# Recognition of a Sphingobium BLUF domain-containing protein by a minibinder

The target is a BLUF domain-containing protein from Sphingobium.

Target sequence: MIRKPMVYALLYVSQSNLDGPGGLGAVKDMVAAARLRNASLGVTGALIFAESHFVQVLEGSREAVDELMRSIERDARHRDVRIVREGAVAARRFSGWSLAYAGPPALLGTLLLPDREQDGEWADRLIATMIRFAAAA

Starting minibinder: MTQDEFSETFGEAALKFSEFVKAVDKGDKKRAKEILDIFKNHKNKTYRKLAKIKVELYYDVKNR

Backbone model:
């Protein structure tokens, strides 16, 4: 029996390798390219770059998200990529793909405490926060 | 608002929020209040929304 396809969603956190002069410029260049690529693959979501960390939600077909994640995991612009949440969701929660810069790592670290990364409550709060940021536009 | 405009506004709010956190950490209540007033009175609606979210998260975390 054919069921309506579910949206596959993935949330990851990583540490940035874009330190020093030109780091924000490198992030901006990456975002410009990513926006075009994500649109062509039907992927929506949000990216937060805050001092030392990337946090990103990707939504789309399983195949598109998997393809992007292979590229993301190979990308030398960050390290220690850690998938915090993944799975099917009933509908898209982001209308496009957005970049946002967030505050100090302490705010990010508090939302994603290492000993609580598998806690569904924490992952849900982080996703809700990213949805709120994306909707503020 | 373009994605570039959103990113710039988000970054501006994030930098000012970093100043707020530093002021609170130093016990500089006067400066912290000044920054909260800047957030509330900022002319840009998107800035106000973003700053509000950051402040709410900050205090939610501190109260745990």
């Amino acid at each position: 029996m054919i069921r309506k396809p579910m949206v596959y969603a993935l949330l990851y956190v990583s540490q940035s390798n874009l330190d020093g002069p030109g780091g924000l410029g490198a992030v901006k260049d990456m975002v410009a390219a990513a926006r075009l690529r994500n649109a062509s693959l039907g992927v929506t979501g949000a990216l937060i770059f805050a001092e030392s960390h990337f946090v990103q939600v990707l939504e789309g077909s399983r195949e598109a998200v998997d393809e992007l994640m292979r590229s993301i995991e190979r990308d030398a612009r960050h390290r220690d990529v850690r998938i915090v949440r993944e799975g099917a969701v009933a509908a898209r929660r982001f209308s496009g793909w957005s970049l946002a810069y967030a505050g100090p790592p302490a705010l990010l670290g508090t939302l994603l405490l290492p000993d609580r990364e598998q806690d569904g409550e924490w992952a849900d709060r982080l996703i809700a926060t990213m949805i709120r940021f994306a909707a503020a536009a | 608002m373009t994605q570039d405009e959103f990113s710039e506004t988000f970054g501006e709010a994030a930098l000012k929020f970093s100043e707020f956190v530093k002021a609170v950490d130093k016990g500089d209540k006067k400066r912290a209040k000044e920054i909260l007033d800047i957030f509330k009175n900022h002319k840009n609606k998107t800035y106000r929304k973003l700053a509000k979210i950051k402040v709410e998260l900050y205090y939610d975390v501190k109260n745990r």

All structures and binding outcomes described here are computed predictions, not experimental measurements.

## Helices 1 and 3 against the target

The first candidate carries G11N, and predicted binding is stronger. Gly11, in the binder's helix 1, only grazes target Tyr101, whereas Asn11 also brushes target Ala102 and Gly103. These contacts are light, so replacing a flexible glycine may also help by steadying the helix. This candidate becomes the incumbent, the design on which further mutations are made.

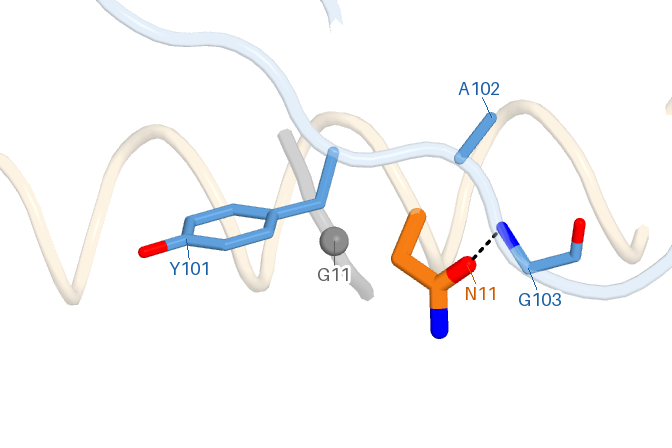
G11N, with the old residue in gray, the new one in orange, and target Tyr101, Ala102 and Gly103 in blue. Each close-up shows one of several predicted models, with close polar atoms joined by dashes; a bond that most other predictions lack is treated as absent in the text.

With L15W/I53F, the modelled interface deteriorates sharply. Binder Leu15 skims target Pro104, while Ile53, in binder helix 3, rests against target Arg132 and Phe133. The candidate has no reliable placement on the target. Either aromatic replacement may be too bulky, and neither is kept.

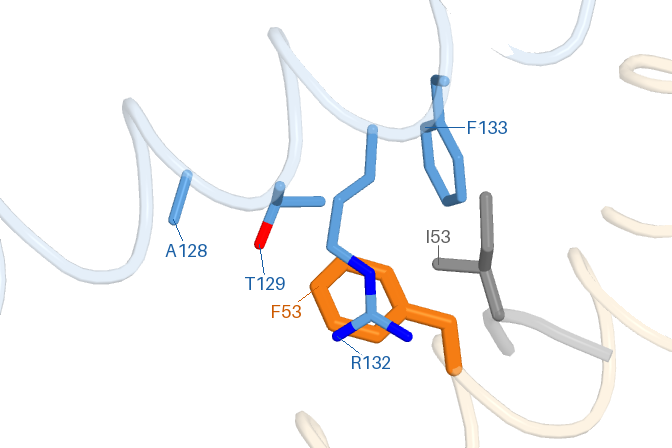
I53F beside target Thr129, Arg132 and Phe133.

The predicted effect of F10Y/K49L is strongly negative. Binder Phe10 lies among target Ala100, Tyr101, Leu108 and Phe133, and binder Lys49 meets target Ala136. No dependable complex emerges with the pair. Burying a hydroxyl or removing a charge could be responsible, but the two cannot be separated here.

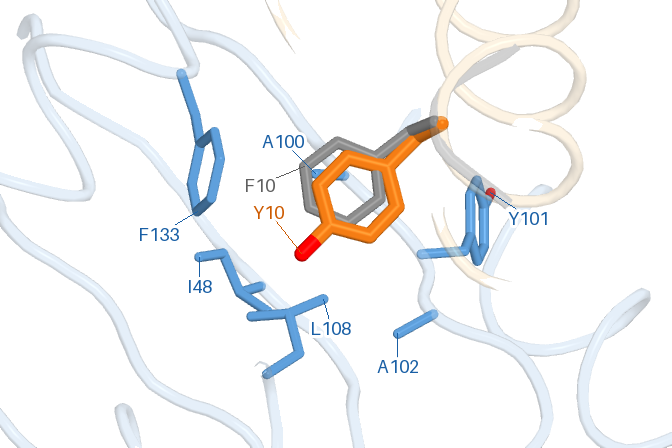
F10Y laid onto the incumbent's pose, near target Ala100, Tyr101, Leu108 and Phe133.

K49F alone is predicted to be very harmful. Lysine leans on target Ala136, but with phenylalanine the binder's position becomes uncertain. The site may suit a flexible chain with a water-friendly tip better than a rigid, nonpolar ring. Lys49 stays.

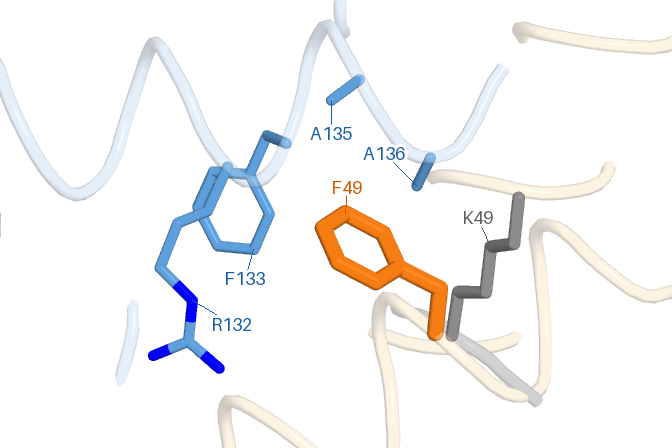
K49F laid onto the incumbent's pose, near target Arg132, Ala135 and Ala136.

## Helix 1 along the target strand and Arg35

The modelled interface improves with A14S. Binder Ala14 has no consistent partner in the incumbent, whereas Ser14 settles against target Ala102, just beyond the strand formed by target residues 99–101. A slightly longer side chain plausibly closes a small gap. The mutation is carried forward.

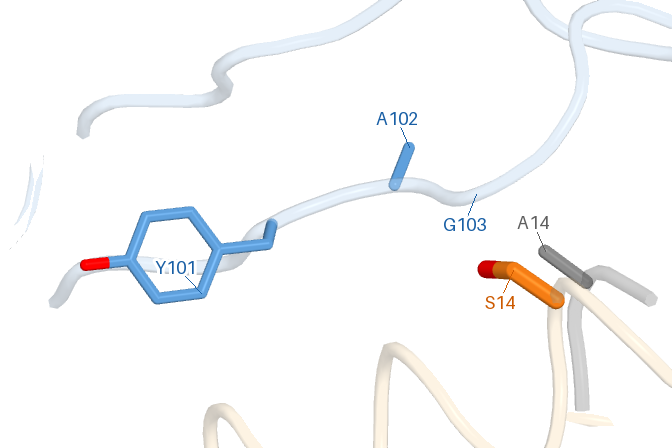
A14S beside target Tyr101, Ala102 and Gly103.

F10A is predicted to weaken binding greatly. The binder's ring spans target Ala100, Ala102 and Phe133, linking the strand region to a helix. Without it the binder sits differently, and Ala10 only brushes target Ser98 and Leu99. This suggests that Phe10 is a hydrophobic anchor that sets the binder's position, and it is retained.

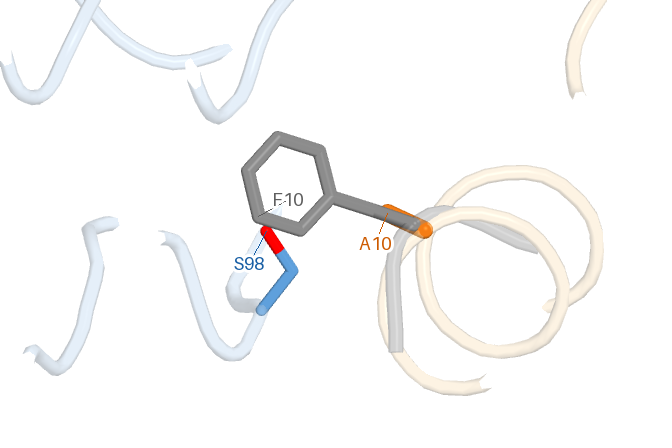
F10A near target Ser98, with the old binder laid onto the new pose.

Q3E is predicted to be harmless, leaving the design about level with the incumbent. Both side chains lie against target Arg35, but glutamate lacks the hydrogen bond that glutamine makes to the backbone of target Leu99. Despite the opposite charges, no salt bridge to the arginine appears. The incumbent keeps Gln3.

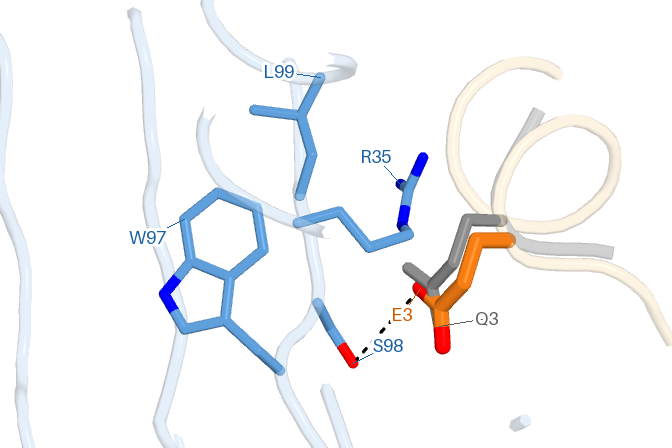
Q3E beside target Arg35, Trp97, Ser98 and Leu99.

For D4E/N11H, the predicted effect is positive. Binder Asp4 hardly reaches target Arg35, while Glu4, one methylene longer, forms a salt bridge with it. Binder His11 rests on target Tyr101, as Asn11 does. The ion pair is an attractive explanation, although histidine's ring may also suit the tyrosine, so neither mutation can take sole credit. Both enter the incumbent.

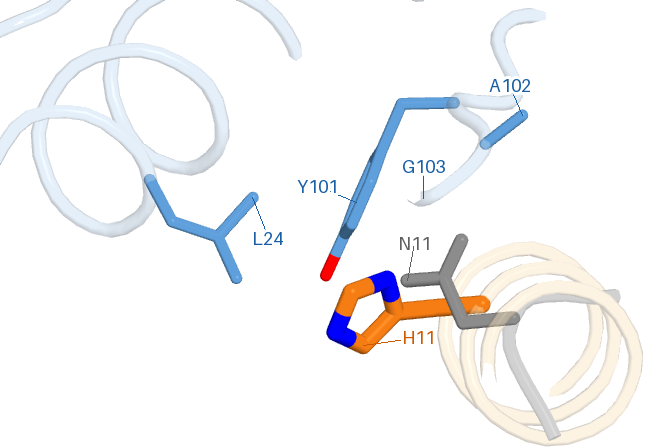
N11H beside target Leu24, Tyr101, Ala102 and Gly103.

## Contacts with the target helices

I53M makes predicted binding much weaker. Isoleucine fits against target Arg132 and Phe133, whereas methionine leaves the binder without a trustworthy pose. Both are nonpolar, so the site appears to depend on shape, preferring a compact, branched side chain to a long, flexible one. Ile53 remains.

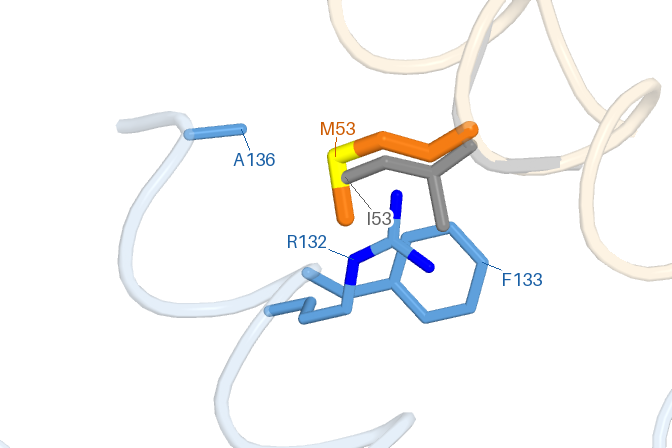
I53M beside target Arg132, Phe133 and Ala136.

L57G is predicted to be harmful. Binder Leu57 contacts target Leu107 and Thr129, while Gly57 merely skims target Thr110 and Leu111. Elsewhere, binder Leu15 and Tyr58 gain contacts with target Pro104 and Thr110, respectively. These apparently fail to repay the lost hydrophobic surface, and glycine may also loosen helix 3. The candidate is set aside.

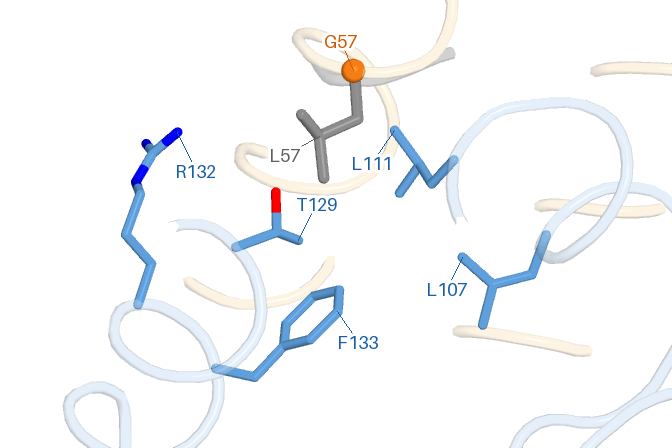
L57G among target Leu107, Leu111 and Thr129.

With Q3F, the modelled interface deteriorates greatly. Gln3 meets target Arg35, and the new ring reaches target Val31 and Leu99 as well. Binder Asp60 also gains a salt bridge to target Arg125, and binder Val61 a contact with target Leu111. However, binder Ser7 loses its hydrogen bond to the target's Leu99 backbone, and binder Ser14 its packing against target Ala102. The ring may unseat helix 1 at a cost that the added contacts cannot offset. The incumbent stands.

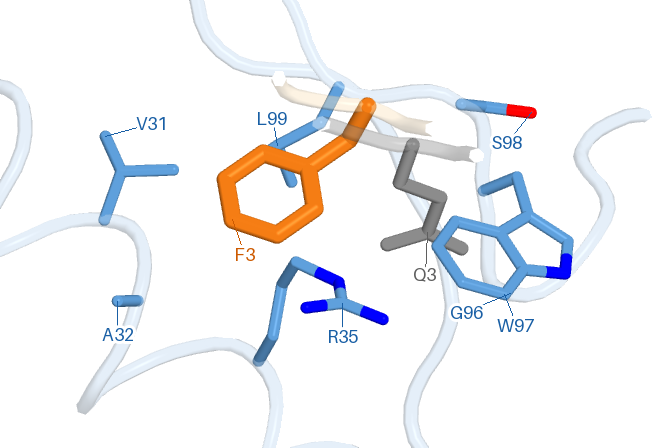
Q3F among target Val31, Arg35 and Leu99.

S14Q/L57D has a strongly negative predicted effect and is discarded. In the incumbent, Ser14 adjoins target Ala102, and Leu57 lies against target Leu107 and Thr129. The candidate cannot be placed with confidence. Glutamine may crowd a tight site, or aspartate may bring charge into largely nonpolar surroundings.

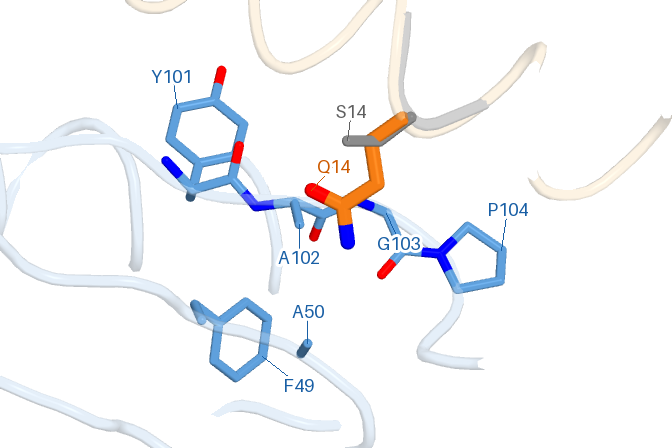
S14Q laid onto the incumbent's pose, near target Tyr101, Ala102, Gly103 and Pro104.

K54M is predicted to strengthen binding. Methionine preserves lysine's contact with target Phe133 and adds target Leu108. Binder Leu57 and Arg64 also gain packing against target Leu111 and Arg125, respectively. An uncharged chain of similar reach probably enters this hydrophobic patch without the cost of stripping water from an ammonium group. This candidate becomes the incumbent.

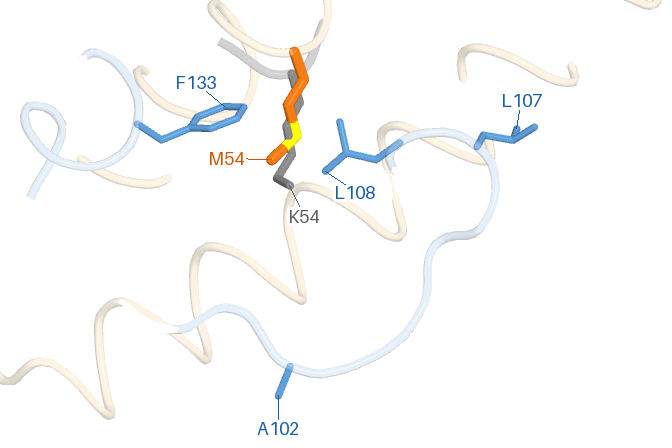
K54M beside target Leu107, Leu108 and Phe133.

Predicted binding is far weaker with L50Q/I53K. Binder Leu50 covers target Phe133 and Ala136, next to Ile53 on target Arg132 and Phe133. With both made polar, no reliable arrangement is found, plausibly because the hydrophobic cover over the phenylalanine is lost. The pair is dropped.

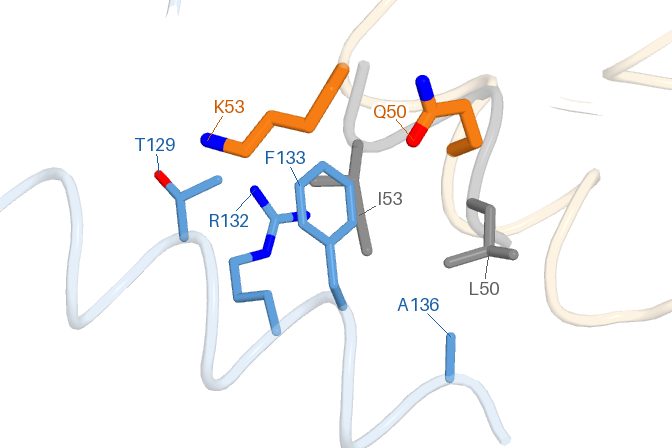
L50Q/I53K laid onto the incumbent's pose, near target Arg132, Phe133 and Ala136.

I53K by itself is predicted to be very harmful, so this mutation suffices for a large loss, and the effect of L50Q remains unknown. The packing against target Arg132 and Phe133 again gives way to an uncertain pose. Repulsion from the arginine may contribute, but neutral methionine also fares badly, which points to the loss of isoleucine's shape. The incumbent is unchanged.

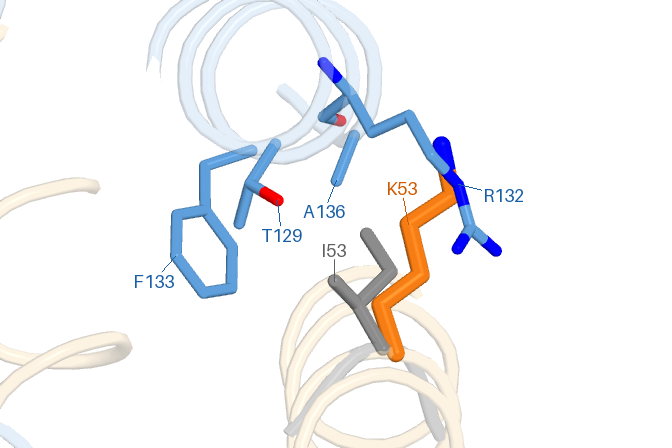
I53K laid onto the incumbent's pose, near target Thr129, Arg132 and Phe133.

## Helix 1 beside target Tyr101

The modelled interface deteriorates with H11L/S14G. Binder His11 rests on target Tyr101, whereas Leu11 meets target Leu24, Lys28 and Ala102. Binder position 14 trades faint contacts with target Tyr101 and Pro104 for faint ones with Ala102 and Gly103. Binder Ser7 gains a hydrogen bond to target Arg35, and binder Leu57 reaches target Phe133, but binder Thr46 loses its hydrogen bond to the target's Ala136 backbone. These scattered changes suggest a less favorable seating that cannot be assigned to either mutation, and neither is kept.

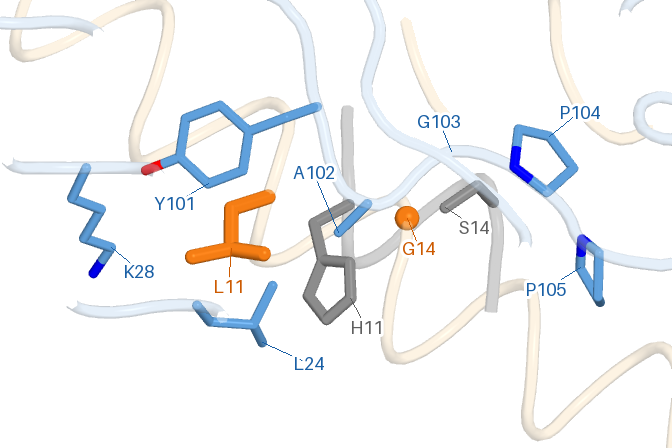
H11L/S14G near target Leu24, Lys28, Tyr101, Ala102 and Gly103.

## The interface as a whole

The best design is the K54M candidate, which differs from the start by D4E/G11H/A14S/K54M. Its predicted binding is much stronger than the starting design's, and its interface is modelled with confidence.

Final sequence: MTQEEFSETFHEASLKFSEFVKAVDKGDKKRAKEILDIFKNHKNKTYRKLAKIMVELYYDVKNR

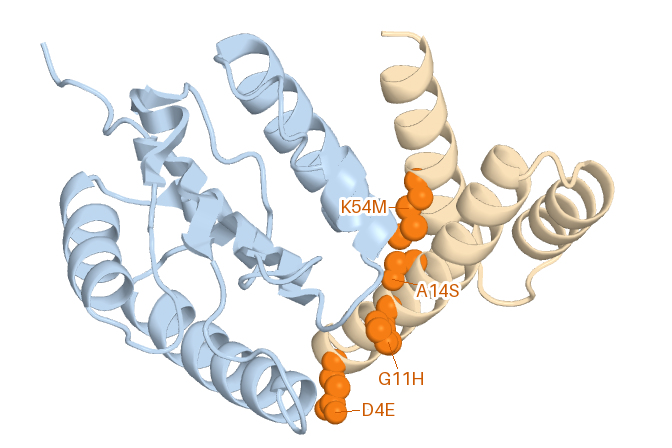
The final complex, with the target pale blue, the binder pale orange and the side chains of D4E/G11H/A14S/K54M as orange spheres.

The predictions favor a hydrophobic cluster around target Phe133, built from the binder's aromatic Phe10, aliphatic Leu50, branched Ile53 and uncharged Met54. Binder Phe17, Leu57, Tyr58 and Val61 extend this surface onto target Leu111, although of these only Leu57 is probed by mutation.

Around the cluster, they favor more polar binder residues: a small serine at 14, a flexible lysine at 49, and the combination of glutamate at 4 with histidine at 11, the latter on target Tyr101. Binder position 3 accepts glutamine or glutamate against target Arg35. The hydrogen bond from binder Thr46 to the target's Ala136 backbone and the salt bridge from binder Glu56 to target Arg132 appear in both the starting and final models.

The predictions argue against shrinking the binder's Phe10 or Leu57, placing phenylalanine at 3 or 49, and exchanging Ile53 for a long, flexible side chain, whether charged or neutral.